The target is a malectin domain-containing protein from a Saprospiraceae bacterium, possibly just one domain of it: MTDNFQAEQVISTNPSIFRFNGGSFLTADELASTSEWPADLSAATERVIQRDQRIFFRFRWSVSGLLVPLLDDANQWHLQVFFEKMGGGEIDLGSYSIANLNFVQRSGHVYTHTMIFPPNAIDDGVYDVVAVIRFRDSRNRPGPIAAFAELGKITVYED

The starting binder is a helical minibinder of 72 residues: MSEEEKYEIALEKAIEKLEKNPDPSAKILLKILKEMREDPEIRRFILKLIEKGFINPENLEEAVEKALKRFQ

Predicted starting complex, target first:
């Protein structure tokens, strides 16, 4: 499966009106982070990562349908990732975990983005990891178009 | 006039225009626009986008014209 985003707001599955497609996965391997998009995002996501590695969090998504040219071209996409530590709650990853991309007013346009977390940005632990994409206006106010991907559990360990 | 009223007027005008167009692509778009008007969940979603300022209702005519070109 090459997509794992689920739309927060359920809309008709008619792609002629509006459809969100996309996925995200993470890896500690820089070469894997720049390779072709994986055939299976769950398998491509590294489940056990050493604390001193960088983490590459890749996004690819598109929207299609007649609604797309109706959306104002001043709008933007807001991307955020969340690591919720088992026993400790959500950790603060600051600006490493956030990105904004300009909206392209073209049905079927494919967006890509990679977030990079430096070595030791994430402490030892087991985390539930979620990626969120939300459509925002030019003033960064959130709207009803949003999707999330549950990447599952990721273990970060120190030697 | 509210942005929601502008949208509903633009939608009706686009539907009327497509009803006069004999092209098979216009029939496909007509079905899509009628679904946008009639389906309560889709209509509610679009009206929410308009309320929050994400849609310019005046773009509807251009959006329909672009869609017609893709089918021709």
């Amino acid at each position: 499966m090459t997509d794992n985003f689920q739309a927060e707001q359920v809309i008709s599955t008619n792609p002629s009106i509006f459809r969100f497609n996309g996925g995200s996965f993470l890896t500690a391997d820089e070469l894997a982070s720049t390779s072709e998009w994986p055939a299976d995002l769950s398998a491509a996501t590294e489940r056990v990562i050493q604390r001193d590695q960088r983490i590459f969090f890749r996004f690819r998504w598109s929207v299609s349908g007649l609604l797309v040219p109706l959306l104002d071209d001043a709008n933007q996409w807001h991307l955020q990732v969340f690591f919720e530590k088992m026993g400790g709650g959500e950790i603060d990853l600051g600006s490493y975990s956030i990105a904004n991309l300009n909206f392209v007013q073209r049905s079927g346009h494919v967006y890509t983005h990679t977030m990079i977390f430096p070595p030791n940005a994430i402490d030892d632990g087991v985390y539930d990891v979620v990626a969120v994409i939300r459509f925002r206006d030019s003033r960064n106010r959130p709207g009803p178009i949003a999707a999330f991907a549950e990447l599952g559990k990721i273990t970060v360990y120190e030697d | 006039m509210s942005e929601e009223e502008k949208y509903e007027i633009a939608l009706e005008k686009a539907i009327e225009k497509l009803e006069k167009n004999p092209d098979p692509s216009a029939k496909i778009l007509l079905k899509i626009l009628k679904e946008m008007r009639e389906d309560p969940e889709i209509r509610r979603f679009i009206l929410k986008l308009i309320e929050k300022g994400f849609i310019n209702p005046e773009n509807l005519e251009e959006a329909v014209e672009k869609a017609l070109k893709r089918f021709q």

The site has a hydrophobic stretch, including target I11, I17, L67, L70, L71, P144 and I145, which meets binder helices 2, 3 and 4. Beside it, the binder's loop between helices 3 and 4 lies against target D72, N75 and F135. All structures and binding effects here come from computation, not measurement. Each candidate is built on and compared with the reference, the best design so far. Edited residues always belong to the binder.

We begin with E35->Q + F54->V + R70->S. E35 hydrogen-bonds to target N14 and touches I17, while R70 grazes S107. F54 bonds through its backbone to target D72 and N75 and rests against N75, F135, R136, D137, P142 and G143. The candidate comes out far behind in the prediction. V54 keeps the backbone bonds but loses target R136, P142 and G143, and Q35 loses I17. Valine may cover too little surface while offering no polar group in exchange.

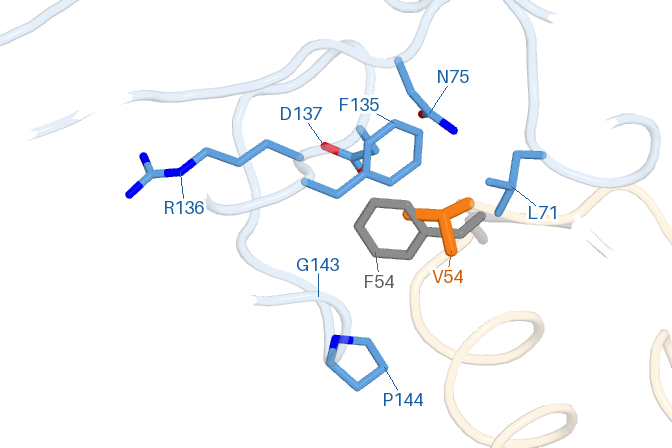
F54->V near target N75, F135 and D137, with the old side chain gray, the new one orange and target residues blue. Here and below, any dashes link polar atoms that lie close in one sampled model; some don't hold up in repeat predictions, and the text doesn't count them.

Next is I42->V + F45->Y + I55->Q. I42 touches target S12 and I17, F45 lies among Q9, I11, L67, P144 and I145, and I55 meets L70 and L71. The prediction puts this far behind, with no reliable placement of the binder. A hydroxyl and an amide are plausibly costly to bury against such nonpolar partners.

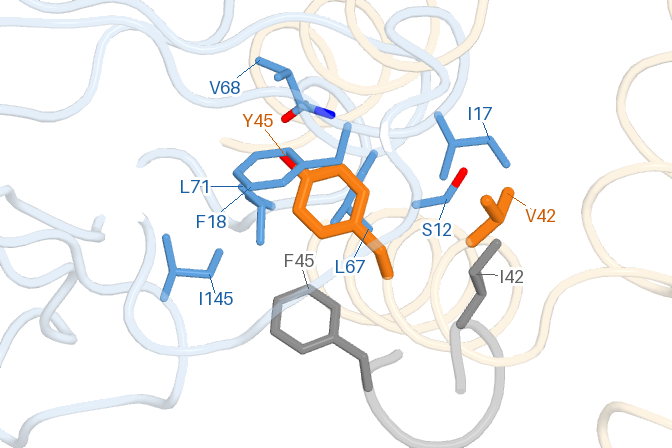
F45->Y and I42->V overlaid on the reference pose, near target I17, L67 and I145.

In E35->Y + V64->Y, the glutamate replaced is the one bonded to target N14, and the valine only brushes L66. This pair comes out behind in the prediction. Y35 lies against target N14 and I17 without the hydrogen bond. Y64 reaches L70, while binder N59 loses it. The added bulk may not repay the lost bond and the shift in helix 4.

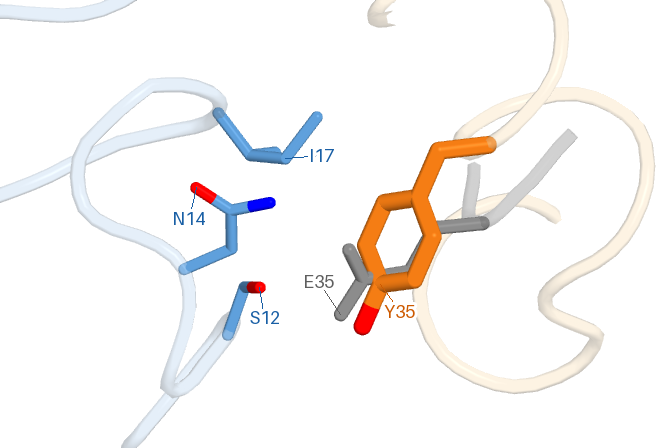
E35->Y beside target S12, N14 and I17.

Consider I32->E + L49->N + I55->R. I32 rests on target S16 and I17, L49 on L67, L71, P144 and I145, and I55 on L70 and L71. The result falls far behind, and the model cannot settle on a bound arrangement. Polar groups at 49 and 55 probably suit the target's leucines poorly, though no edit is isolated.

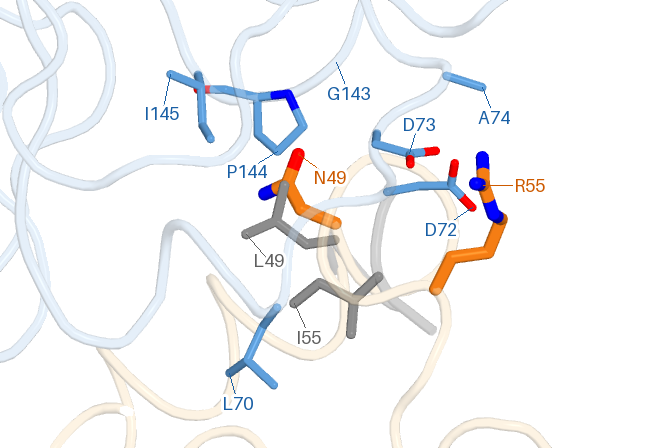
I55->R and L49->N overlaid on the reference pose, near target L70, D72, P144 and I145.

E41->D + L49->F + A63->V alters a glutamate that skims target V10, the leucine against L67, L71, P144 and I145, and an alanine on P69 and L70. In the prediction it comes out behind. F49 adds target F135 and V63 adds L66, but binder F45 loses Q9, P144 and I145. The larger ring seems to crowd its neighbour out.

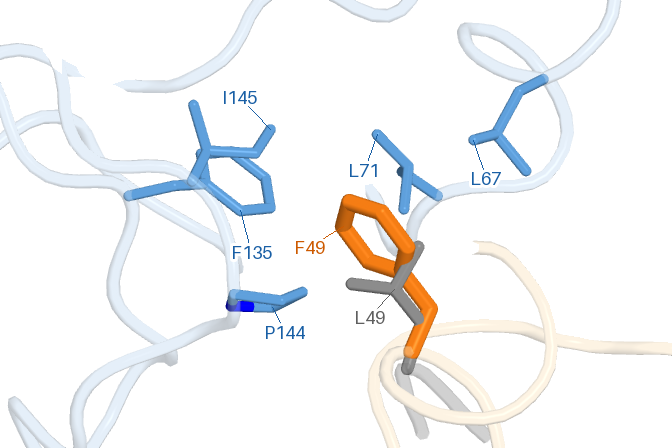
L49->F among target L67, L71, F135, P144 and I145.

With L33->M + I46->F + L60->S, the first two positions lightly touch target L66 and L67 respectively, and L60 sits against L70. The candidate lands far behind, without a dependable predicted complex. Serine likely leaves target L70 poorly covered, and a ring at 46 may strain the binder's own packing.

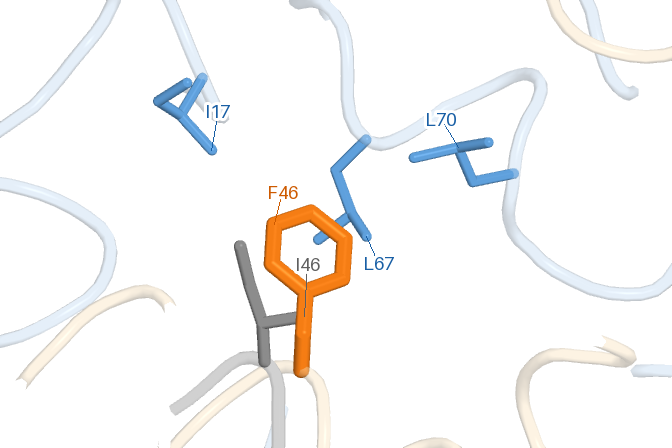
I46->F near target I17, L67 and L70.

Now take E4->R + N56->K. E4 stays clear of the target, and N56 just grazes L70. This candidate comes out ahead in the prediction and becomes the reference, carrying both edits forward. K56 makes a backbone-to-backbone hydrogen bond with target L70 and salt bridges with D72 and D73. Since R4 also stays clear, the likelier cause is lysine complementing this acidic edge.

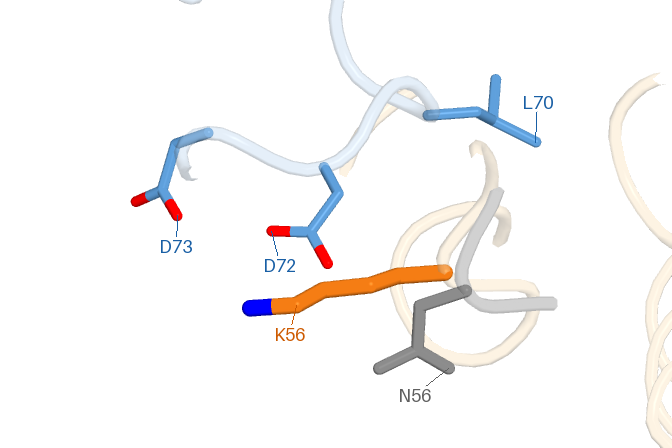
N56->K beside target L70, D72 and D73.

E35->S + F54->D + A63->M replaces the partner of target N14, the ring reaching across F135 to G143, and the alanine on P69. The prediction leaves it far behind. S35 loses the hydrogen bond, and M63 spreads onto target L66 and L70. D54 still bonds to D72 and N75 but otherwise rests only against F135. Its charge is probably unwelcome near target D72 and D137.

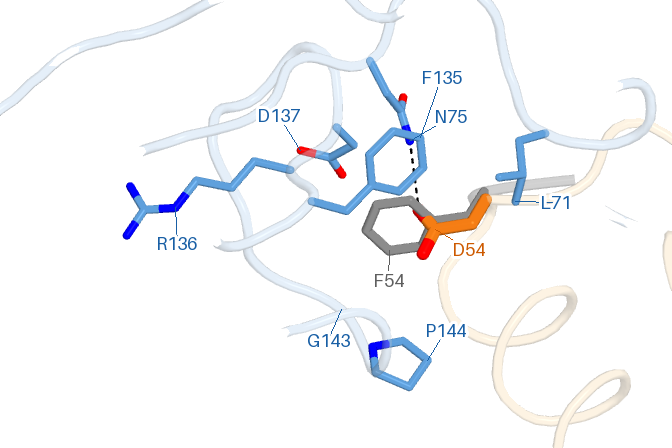
F54->D near target N75, F135 and D137.

The next candidate is K48->W + I55->Q + K56->H. K48 leans on target P144, I55 on L70, and K56 pairs with D72 and D73. It comes out far behind, and its predicted position on the target is uncertain. Histidine is mostly uncharged, so the salt bridges are likely gone, and glutamine again puts a polar group against target L70.

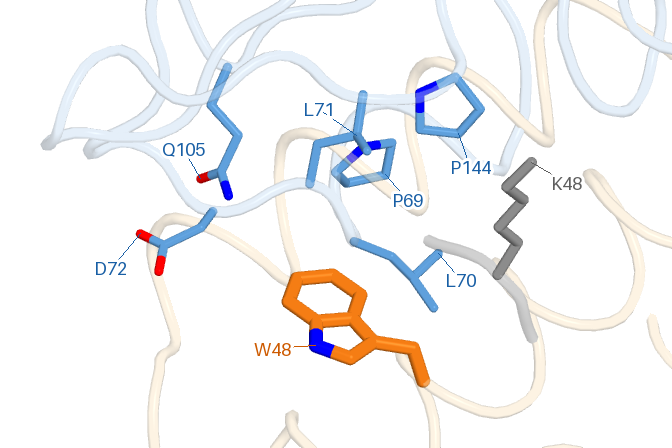
K48->W overlaid on the reference pose, with target L70, L71, D72 and P144.

In I42->L + K48->F + F54->Y, the old residues touch target I17, P144 and the patch around F135, respectively. Here the prediction is far behind the reference. L42 and F48 keep their partners, and Y54 bonds to the target backbone at R141, P142 and G143. However, the bond to N75 disappears, and binder F45 loses L67 and I145. The new bonds may come at the price of shifting the binder off its seat.

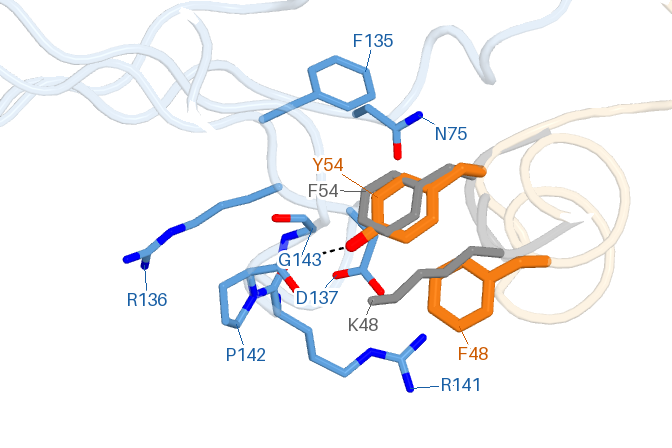
F54->Y and K48->F, with target N75, F135, R141, P142 and G143.

I28->V + E38->D + F54->E combines two positions that make no lasting contact with the ring that lies on target F135 and D137. Far behind is where it comes out in the prediction. E54 keeps the backbone bonds and adds one to target G143, but of the ring's packing only F135 remains. As with aspartate, repulsion from nearby acids is a reasonable suspect.

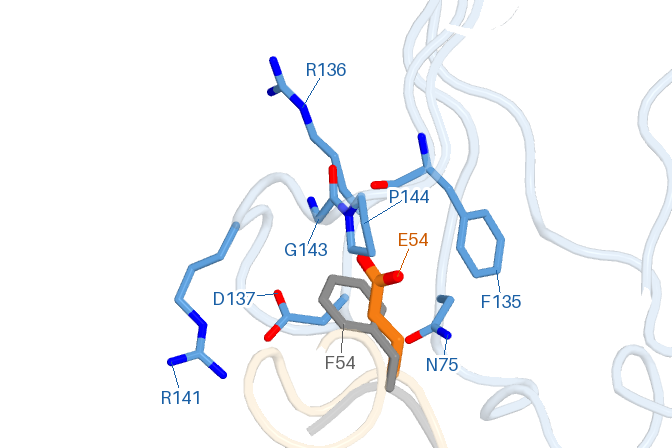
F54->E near target N75, F135, D137 and G143.

Then comes K52->A + F54->Q + I55->L. K52 has no persistent partner, F54 spans target F135 to G143, and I55 touches L70. The prediction places this candidate ahead, and all three edits pass into the new reference. Q54 keeps the backbone bonds and adds hydrogen bonds to target N75 and the F135 backbone. L55 stays on L70 and A52 lightly meets target P142 and its neighbours, though K56 loses its salt bridges. A neutral amide, able to donate and accept hydrogen bonds, plausibly suits this polar spot, but the credit belongs to the set.

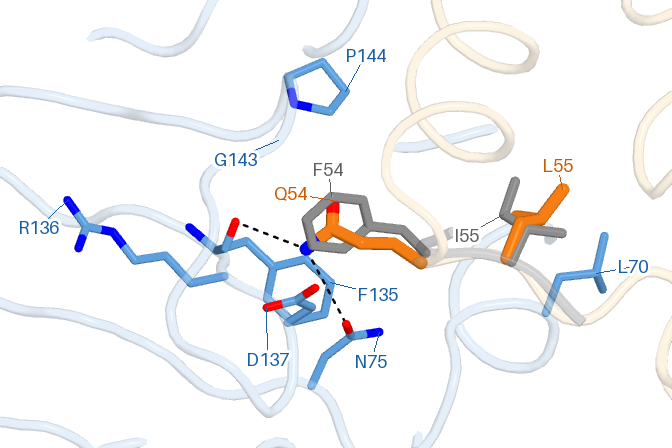
F54->Q and I55->L with target L70, N75 and F135.

For I32->E + E41->K + L60->M, the old contacts are target S16 and I17, a light touch on V10, and L70, respectively. The candidate comes out level in the prediction, so the reference stays. E32 trades its packing for a hydrogen bond to target N14, K41 leaves the surface, and M60 holds L70. Position 32 evidently can accept a charge, which points to 49 and 55 as the earlier trouble with I32->E.

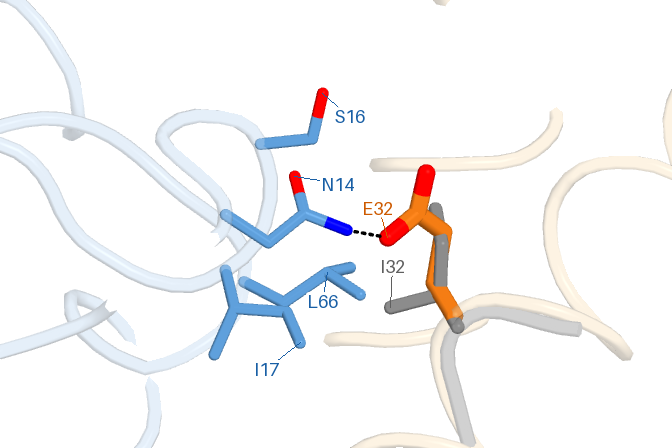
I32->E near target N14, S16, I17 and L66.

In L33->K + K56->I + A67->M, L33 and A67 skim target L66, while K56 bonds to the L70 backbone and lies along D72. This one trails far behind in the prediction. I56 loses that bond and only grazes D72, and binder I32 and M36 both lose target I17. Branched isoleucine may distort the loop, while K33 may unsettle helix 2.

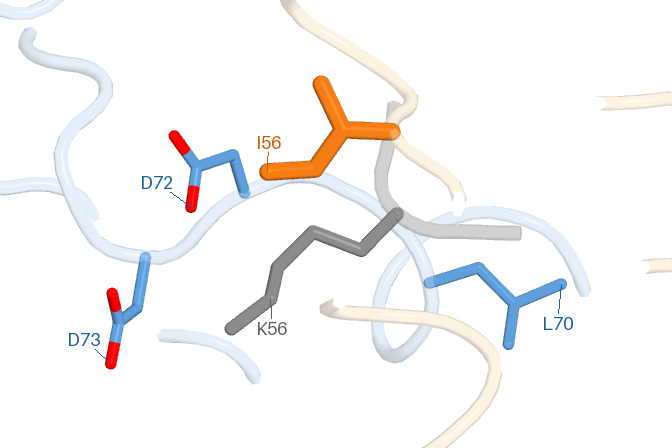
K56->I beside target L70, D72 and D73.

E41->L + Q54->W + L60->V changes a residue grazing target V10, the glutamine bonded to N75 and F135, and a leucine on L70. It comes out far behind in the prediction. V60 still touches target L70, and W54 spreads from F135 to I145 but lacks glutamine's side-chain bonds. Broad coverage may be a poor substitute for them.

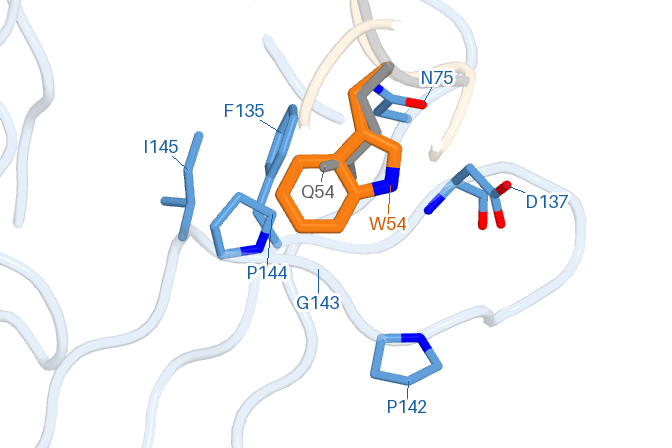
Q54->W near target N75, F135, P144 and I145.

Q54->F + L55->F replaces the same glutamine and the adjacent leucine on target L70. The prediction sets the pair far behind. F54 regains its original contacts at the cost of the amide's bonds, and F55 adds target L67 and L71. Those lost bonds, or crowding by adjacent rings, could be responsible.

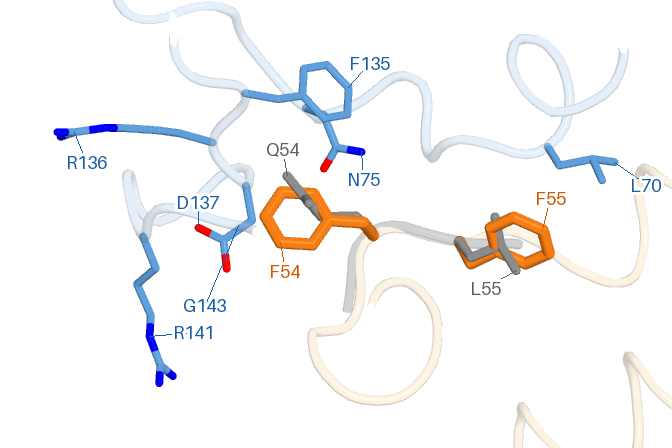
Q54->F and L55->F near target L70, N75 and F135.

The best design overall carries E4->R + K52->A + F54->Q + I55->L + N56->K. It comes out far ahead of the start in the prediction, with a confidently modelled interface: MSEREKYEIALEKAIEKLEKNPDPSAKILLKILKEMREDPEIRRFILKLIEAGQLKPENLEEAVEKALKRFQ

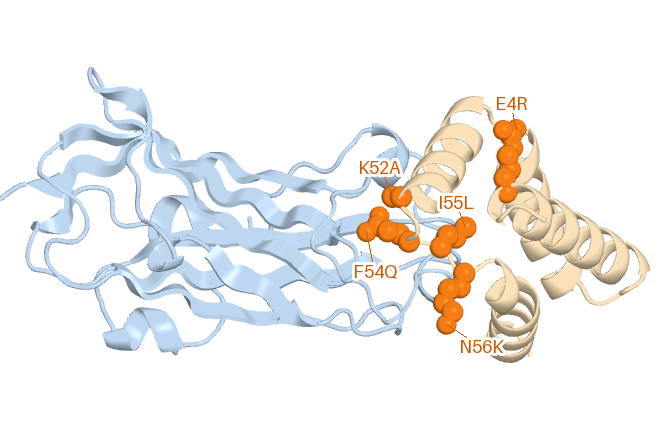
The final complex, target pale blue and binder pale orange, with side chains that differ from the start as orange spheres.

For this target, the predictions favor a hydrophobic centre of closely fitted side chains. Binder F45 and L49 cover target L67, L71, P144 and I145, L55 and L60 hold target L70, and M36 and I42 meet target I17. Methionine appears acceptable at 60, and glutamate at 32.

Around that centre, they favor well-placed polar groups: binder E35 toward target N14, neutral Q54 toward N75 and the F135 backbone, and K56 along D72, with small A52 nearby. The loop's backbone bonds to target L70, D72 and N75 are worth preserving.

They disfavor acids or bulkier rings at binder position 54, polar residues at 49, 55 and 60, and extra bulk that displaces F45. Because these edits came in groups, each preference is an inference, but added contact alone repeatedly fails to improve predicted binding.